# Designing a minibinder for a Bacteroidota glyoxalase-superfamily protein

The target is a glyoxalase/bleomycin resistance protein/dioxygenase superfamily protein from Bacteroidota: MRNYLGRIVLLVEDYEKSANFYEKNFGFTRFFDVTTDVGQRFLHIGSKPSDSLGIWFLKADTKKQRERVGNQTAEQPTMVIYTQELETLYERLKNNNVRFKTDVIKTPEYSFFHCFDLDGNEIIVTELQ

The starting design is a 77-residue minibinder: SSPEDQAQLAAILRAMQALNVKIAEVQRQLEEAEAKPNKSKEDEKEIDALEDRLQELRQEMAVPVLALEELLKKMAQ

Predicted structure:
């Protein structure tokens, strides 16, 4: 038996703006983009289409959903993104006016920073050696 | 693609279409309920119930759509 993570849901205000944010800043691609005959859209994004794990964007349509946009984890980080080129990525995000929670932090074990996506979801970006 | 893949695709599309019909009907009912002037407390409860039912059906749609995504990935290999 083999179990694997497929999709993790992220509440968003706007499908296209959220997809563009992750494409522009993190180089993600759209895995799947289907709209049903009744207008329900399924938009999935991630590093590479061959990966098992991706983000399933869910547009906030109810009051309860809208209240949780940007805060699904009660003000804790929503996700971790790993990079091999932390300083290069930091400068890209800075040039794109991404909102940062921290500057680059270096410890003996890690270099990392915290930023926010378009909706305010906190992202930890870290470089592993 | 294999005959098995084509049969699975057809089954997935049928499931999606059955849910599309149900969702469209709930959307129509919700539009009618929301259009009522001077809504009573009971009218507001009906709107809430219809919104809940719509969300339930939209969640059900995720299953065949996710199955579709996986099948399309398989067929592209």
């Amino acid at each position: 038996m083999r179990n694997y993570l497929g999709r993790i849901v992220l509440l968003v205000e706007d499908y296209e703006k959220s997809a563009n944010f992750y494409e522009k800043n993190f180089g993600f691609t759209r895995f799947f983009d289907v709209t049903t005959d009744v207008g329900q859209r399924f938009l999935h994004i991630g590093s590479k289409p061959s990966d098992s794990l991706g983000i399933w964007f869910l547009k906030a349509d109810t009051k309860k959903q809208r209240e949780r946009v940007g805060n699904q984890t009660a003000e804790q980080p929503t996700m971790v993104i790993y990079t091999q080129e932390l300083e290069t990525l930091y400068e890209r995000l800075k040039n794109n006016n991404v909102r940062f929670k921290t500057d680059v932090i270096k410890t003996p074990e890690y270099s990392f920073f915290h930023c926010f996506d378009l909706d305010g979801n906190e992202i930890i970006v870290t470089e592993l050696q | 693609s294999s005959p098995e893949d084509q049969a699975q695709l057809a089954a997935i599309l049928r499931a999606m279409q059955a849910l599309n019909v149900k969702i469209a009907e709930v959307q129509r009912q919700l539009e009618e309920a929301e259009a009522k002037p001077n809504k009573s407390k009971e009218d507001e409860k009906e709107i809430d119930a219809l919104e809940d039912r719509l969300q339930e059906l939209r969640q059900e749609m995720a299953v065949p759509v996710l199955a579709l995504e996986e099948l399309l990935k398989k067929m592209a290999q």

The binder's second helix lies across target strands bearing aromatic Phe32, Phe42 and Trp56, alongside Arg7, Thr36, Gln40 and His44. It also reaches a target loop at Asp61 and Thr62, while the first helix meets another at Val38. All structures and binding outcomes here come from computation, not measurement.

## Round 1: E69Y+K73N

On the binder's second helix, Glu69 forms a salt bridge with target Arg7, hydrogen-bonds to His44 and rests against Phe32. Binder Lys73 holds a like charge near Arg7. If only improvements are worth keeping, does E69Y+K73N qualify?

Prediction: It doesn't; binding drops sharply. The variant has no reliable placement on the target. Losing the salt bridge may outweigh any relief from repulsion.

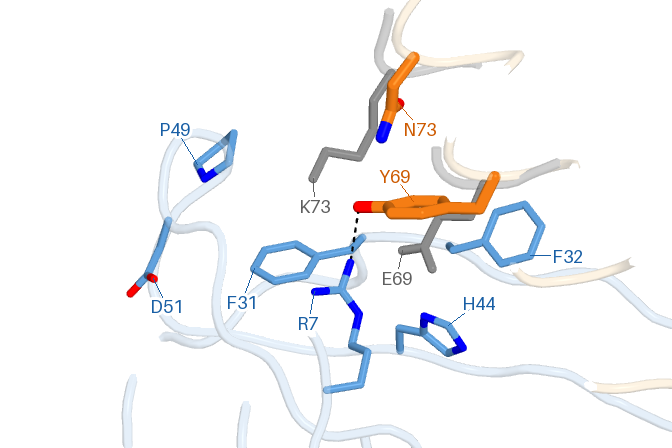
E69Y+K73N, with old side chains gray, new ones orange, and target residues including Arg7, Phe32 and His44 blue. These views use one predicted model apiece and draw its polar contacts as dashes; some don't hold up in repeat predictions, and the text doesn't count them.

## Round 2: E31A+E34R

Glu31 and Glu34, on the binder's first helix, make no lasting target contact. Would E31A+E34R change binding?

Prediction: Yes, it strengthens, and both edits are carried forward. Neither new residue steadily touches the target, though binder Lys73 leaves target Arg7 and hydrogen-bonds to the backbone of target Asp51. The contacts offer no direct explanation.

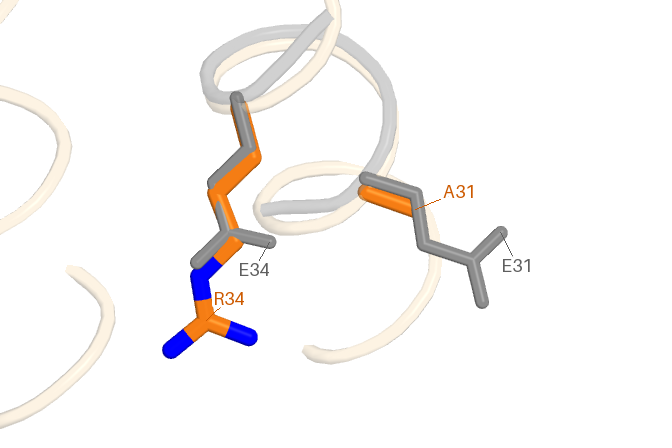
E31A+E34R, with no target residue close enough to draw.

## Round 3: R58Q+M61N

Binder Arg58, on the second helix, pairs with target Asp61 and meets Gln40 through packing and a backbone hydrogen bond. Binder Met61 nestles against target Thr36, Gln40 and Phe42. Briefly, what does R58Q+M61N do to binding?

Prediction: Impairs it greatly. No dependable bound arrangement emerges, plausibly because a charge pair and hydrophobic packing disappear together.

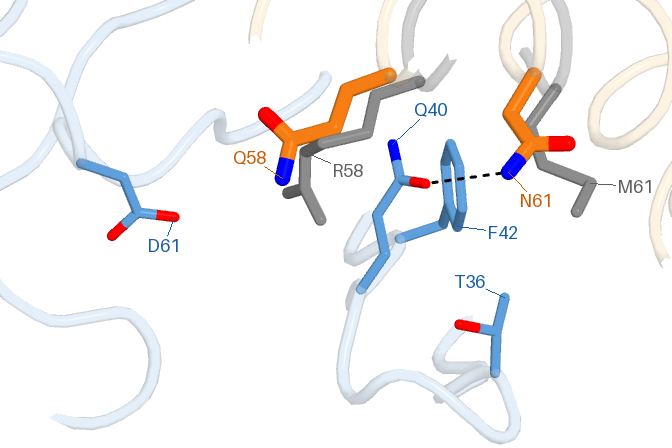
R58Q+M61N beside target Thr36, Gln40, Phe42 and Asp61.

## Round 4: Q55M+E69H

Binder Gln55, on the second helix, touches target Thr62 and hydrogen-bonds to Gln65, while binder Glu69 engages target Arg7 and His44. Does Q55M+E69H count as an improvement?

Prediction: It doesn't; binding falls far below the best design so far. Placement is uncertain, but methionine is a poor hydrogen-bonding partner, and histidine cannot offer Arg7 a negative charge.

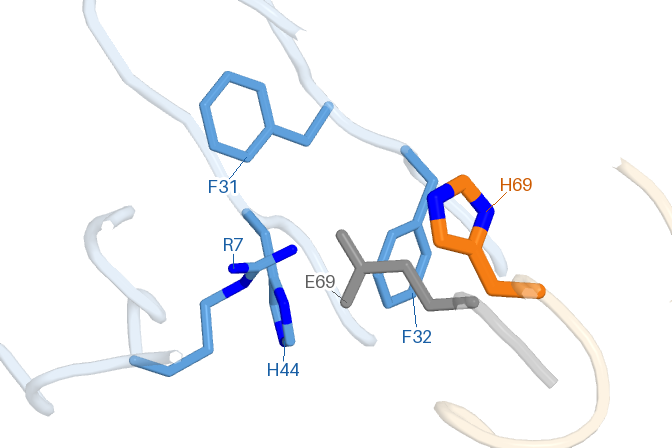
E69H beside target Arg7, Phe31, Phe32 and His44.

## Round 5: I23A+E69A

Ile23, on the binder's first helix, leans on target Val38, and binder Glu69 pairs with target Arg7. Would I23A+E69A bind any differently?

Prediction: Yes, much more weakly, with no trustworthy docking position. Alanine probably leaves too little side chain to maintain either contact.

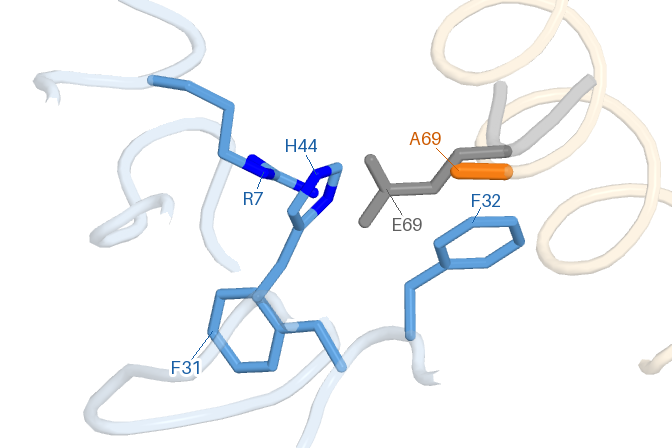
E69A beside target Arg7, Phe31, Phe32 and His44.

## Round 6: M61S+K73S

Binder Met61 covers target Thr36, Gln40 and Phe42, while binder Lys73 contacts target Ser50 and the Asp51 backbone. How does M61S+K73S affect binding?

Prediction: Impairs it severely. Binder Ser61 only grazes target Gln40 and Phe42, and binder Ser73 just brushes target Ser50. Serine seems too short to fill either space.

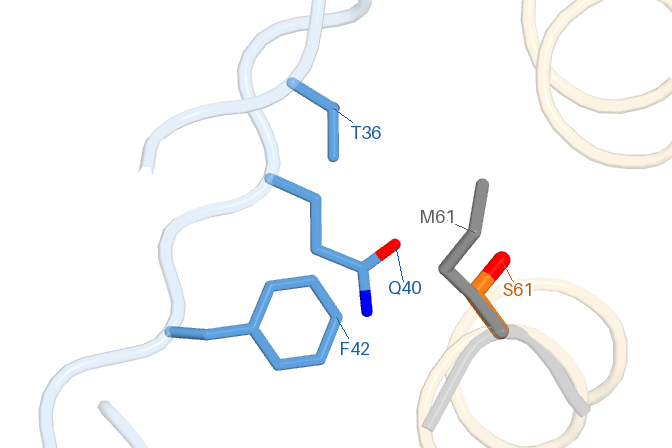
M61S beside target Thr36, Gln40 and Phe42.

## Round 7: R58E+K73P

Binder Arg58 holds target Gln40 and Asp61, and binder Lys73 reaches target Ser50 and Asp51. Does R58E+K73P earn a place?

Prediction: It doesn't; binding goes down. Binder Glu58 keeps the Gln40 contacts but loses the salt bridge, and Pro73 has no steady partner. Charge reversal near Asp61 and proline's strain on a helix could both contribute.

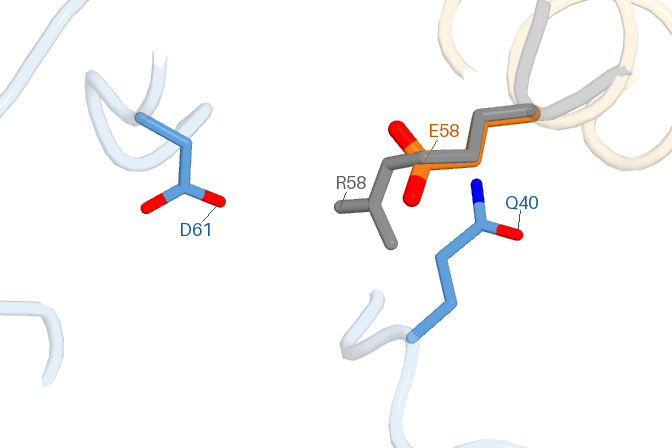
R58E beside target Gln40 and Asp61.

## Round 8: R58L+E69Q

Binder Arg58 and Glu69 form salt bridges with target Asp61 and Arg7, respectively. Would R58L+E69Q alter binding?

Prediction: Yes, it becomes far weaker. The binder cannot be placed with confidence, perhaps because neutral side chains can sustain neither bridge.

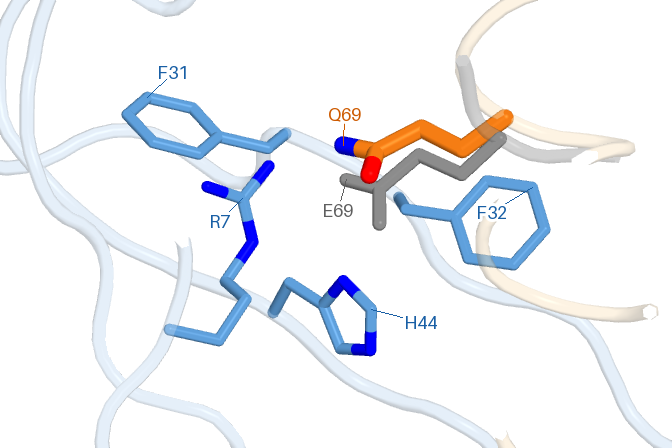
E69Q beside target Arg7, Phe31, Phe32 and His44.

## Round 9: E69L+K73N

Binder Glu69 contacts target Arg7, Phe32 and His44, while binder Lys73 meets target Ser50 and Asp51. What does E69L+K73N do to binding?

Prediction: Impairs it greatly. Binder Leu69 retains only the Phe32 packing, and Asn73 skims target Ser50. Hydrophobic contact alone appears a poor substitute for the lost polar bonds.

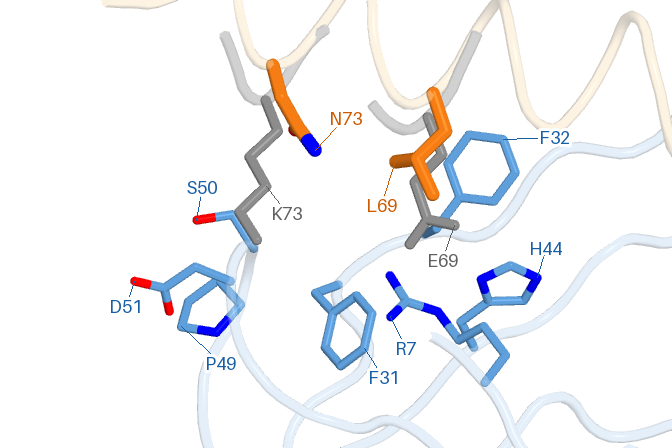
E69L+K73N near target Arg7, Phe32, His44, Ser50 and Asp51.

## Round 10: L66Y+E69I

Leu66, on the binder's second helix, lightly touches target Arg7, His44 and Trp56, and binder Glu69 bonds to the first two. Is L66Y+E69I worth keeping?

Prediction: It isn't; binding drops steeply, and the binder's position is unresolved. Isoleucine cannot replace glutamate's polar bonds, and tyrosine may crowd the site.

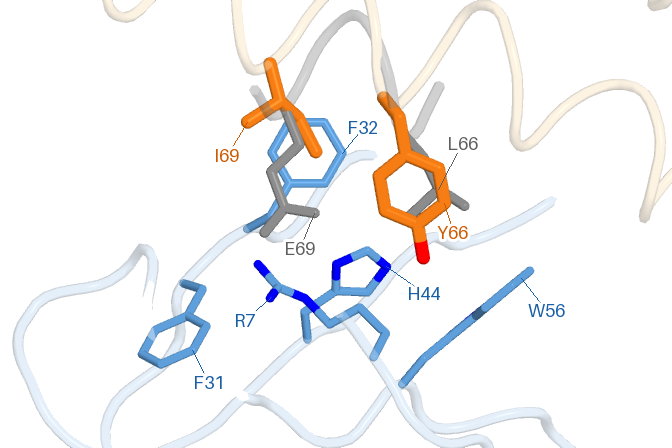
L66Y+E69I near target Arg7, Phe32, His44 and Trp56.

## Round 11: Q27A+A62W

The binder's first-helix Gln27 hydrogen-bonds to the backbone of target Val38, and its second-helix Ala62 sits against target Trp56. Would Q27A+A62W bind differently?

Prediction: Yes, more weakly. Binder Trp62 and Leu66 both press against Trp56, but the hydrogen bonds to target Val38 and Asp51 vanish. The added bulk apparently fails to repay those losses.

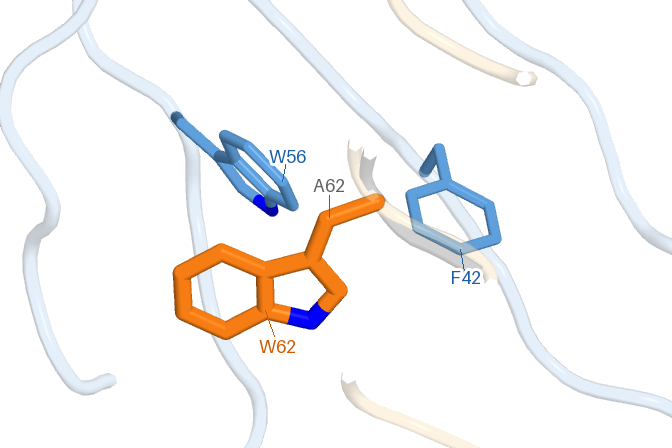
A62W beside target Phe42 and Trp56.

## Round 12: V21P+Q55E

Val21, on the binder's first helix, has no steady target partner, while binder Gln55 contacts target Thr62 and Gln65. Briefly, how does V21P+Q55E affect binding?

Prediction: Improves it greatly, and both edits are kept. Binder Pro21 stays off the target, while Glu55 both touches and hydrogen-bonds to target Thr62. Binder Glu51 also meets Thr62, and binder Arg34 bonds to the backbone of target Asp61, despite nearing the target's positive Arg66. The bond to target Asp51 is lost. A closer fit around the Thr62 loop may explain the gain, though neither edit is tested alone.

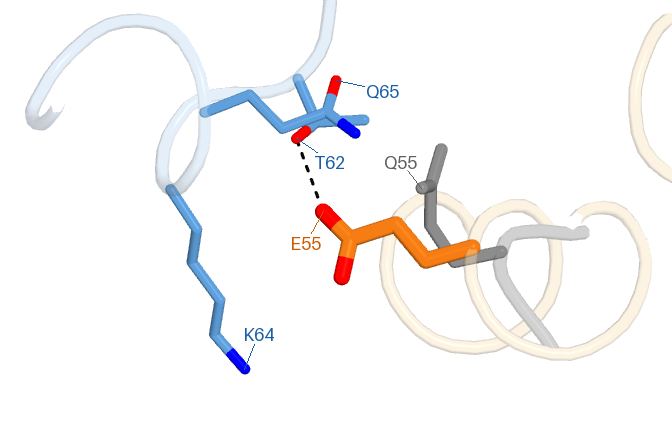
Q55E beside target Thr62, Lys64 and Gln65.

## Round 13: E51L+A62N

Glu51, on the binder's second helix, touches target Thr62 and hydrogen-bonds to the Lys63 backbone. Binder Ala62 lies against target Phe42 and Trp56. Does E51L+A62N qualify as an improvement?

Prediction: It doesn't; binding declines. Binder Leu51 loses contact, and Asn62 keeps only Trp56. Binder Glu55 gains a bond to target Gln65, but binder Arg34 releases target Asp61, and binder Asp52 loses a salt bridge with target Lys64. The hold on this region probably loosens.

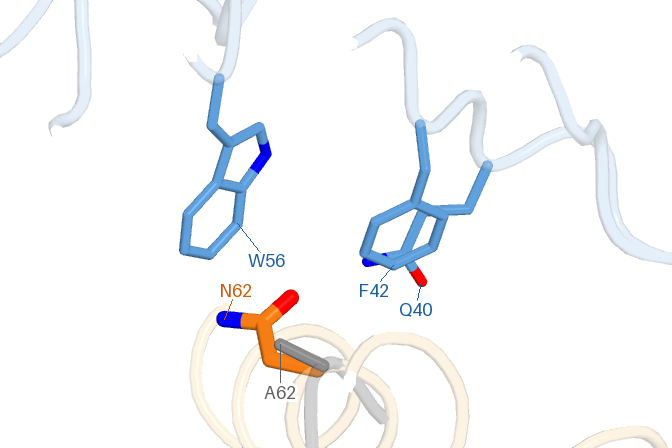
A62N beside target Gln40, Phe42 and Trp56.

## Round 14: L13Y+R14E

Leu13 and Arg14, on the binder's first helix, lack consistent target contacts. Would L13Y+R14E make any difference to binding?

Prediction: Yes, it grows stronger, making this the best design so far. Neither new residue steadily engages the target, so the contacts leave the gain unexplained.

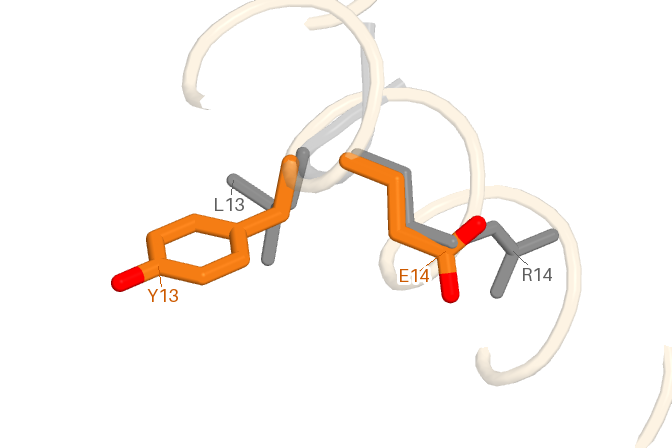
L13Y+R14E, with no target residue close enough to draw.

## Round 15: M16R+R58D

Met16, on the binder's first helix, brushes target Thr36, while binder Arg58 engages target Gln40 and Asp61. What does M16R+R58D do to binding?

Prediction: Impairs it severely. Binder Arg16 only grazes target Val34 and Thr36. Binder Asp58 still touches Gln40 but loses the backbone hydrogen bond and salt bridge, suggesting that a short acid suits this spot poorly.

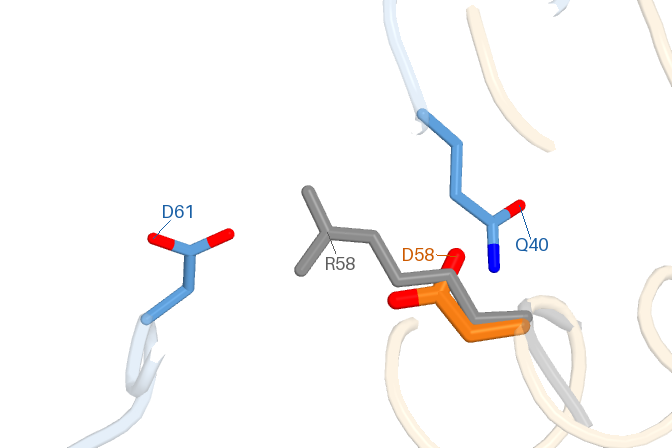
R58D beside target Gln40 and Asp61.

## Round 16: Q17L+E69Q

Gln17, on the binder's first helix, just reaches target Asp37, and binder Glu69 contacts target Arg7, Phe32 and His44. Does Q17L+E69Q make the cut?

Prediction: It doesn't; binding falls sharply. Binder Leu17 has no steady contact. Binder Gln69 touches Phe32 and hydrogen-bonds to Arg7 and His44, but forms no salt bridge. With so much preserved, the missing charge is the likeliest cause, although Q17L may contribute.

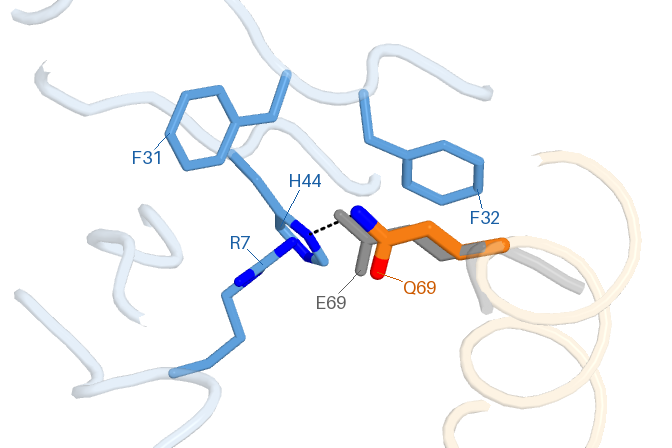
E69Q beside target Arg7, Phe31, Phe32 and His44.

## Round 17: M61L+K73Y

Binder Met61 fits against target Thr36, Gln40 and Phe42, and binder Lys73 is again near target Arg7. Would M61L+K73Y bind differently?

Prediction: Yes, far more weakly. Binder Leu61 keeps the same partners, and Tyr73 touches and hydrogen-bonds to target Asp51. Binder Arg58 trades its backbone hydrogen bond with target Gln40 for another to that residue. These contacts do not explain so large a loss.

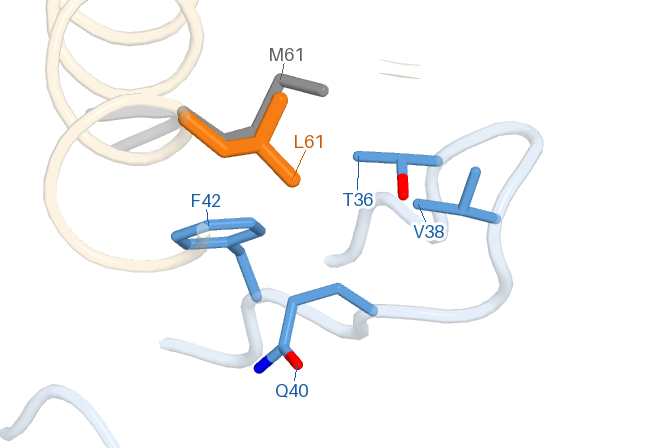
M61L beside target Thr36, Val38, Gln40 and Phe42.

## Round 18: M16L+E51W

Binder Met16 skims target Thr36, while binder Glu51 holds target Thr62 and the Lys63 backbone. In short, how does M16L+E51W affect binding?

Prediction: Impairs it greatly. Binder Leu16 loses contact, and Trp51 lies against target Asp61 and Thr62 without the Lys63 bond. As in round 13, binder Glu55 gains target Gln65 while binder Arg34 and Asp52 lose their partners. Glu51 may therefore support a wider polar network.

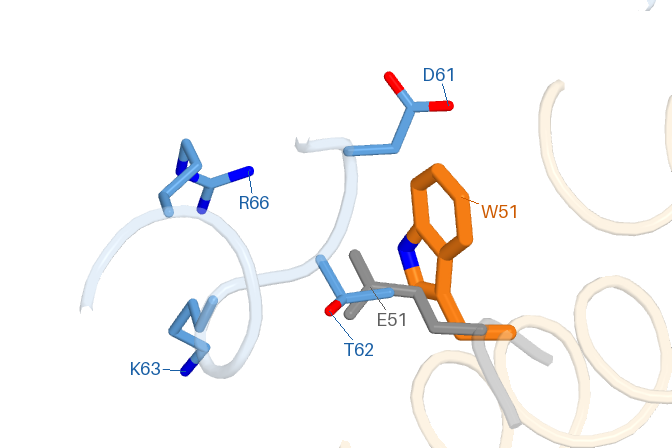
E51W beside target Asp61, Thr62, Lys63 and Arg66.

## Round 19: E51R+L66R

Binder Glu51 meets target Thr62 and Lys63, and binder Leu66 rests on target Trp56. Is E51R+L66R an improvement worth keeping?

Prediction: It isn't; binding drops steeply, with no convincing bound arrangement. One arginine may be repelled by target Lys63 and Lys64, while the other brings charge into a hydrophobic contact.

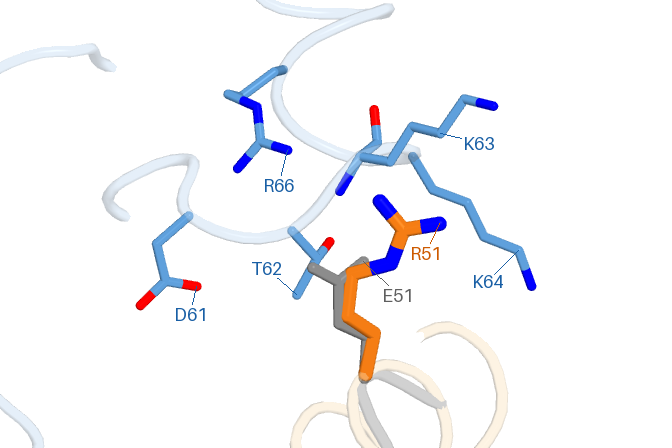
E51R, laid onto the earlier design's pose, beside target Asp61, Thr62, Lys63, Lys64 and Arg66.

## What this target wants from a binder

The best design overall combines E31A+E34R, V21P+Q55E and L13Y+R14E: SSPEDQAQLAAIYEAMQALNPKIAEVQRQLAEARAKPNKSKEDEKEIDALEDRLEELRQEMAVPVLALEELLKKMAQ

It is predicted to bind far better than the start, with a confidently modelled interface.

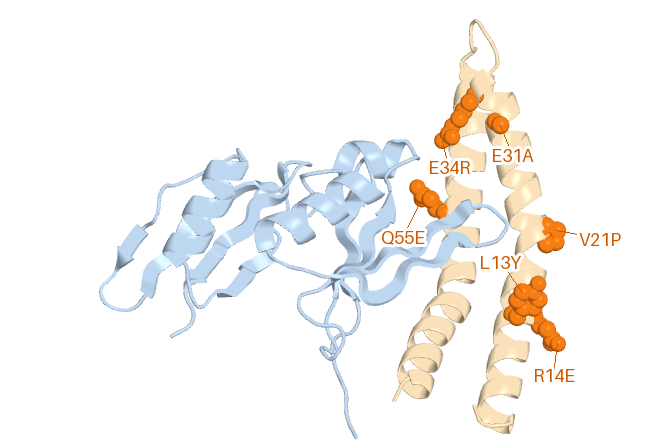
The final complex, with the target pale blue, the binder pale orange and side chains that differ from the start as orange spheres.

Because the edits come in pairs, lessons about single positions are inferences. The predictions favor an interface carried mainly by the binder's second helix, with glutamate at 69 facing target Arg7 and His44, and arginine at 58 facing target Gln40 and Asp61. Every variant that neutralizes or reverses either charge fares worse.

Between those anchors, they favor binder Met61 against target Thr36, Gln40 and Phe42, where even the leucine variant falls short. Small Ala62 and hydrophobic Val65 and Leu66 on the binder cover the target's aromatic patch, though Val65 is never varied.

Around the target's Asp61 to Lys64, they favor a polar network from binder Arg34, Glu51, Asp52 and Glu55, with binder Asn20, Ile23 and Gln27 adding support at target Val38. They disfavor trading these polar bonds for hydrophobic bulk, or shrinking the packing residues. Every predicted gain leaves the central contacts' residues intact and edits only the edge of the interface or positions outside it.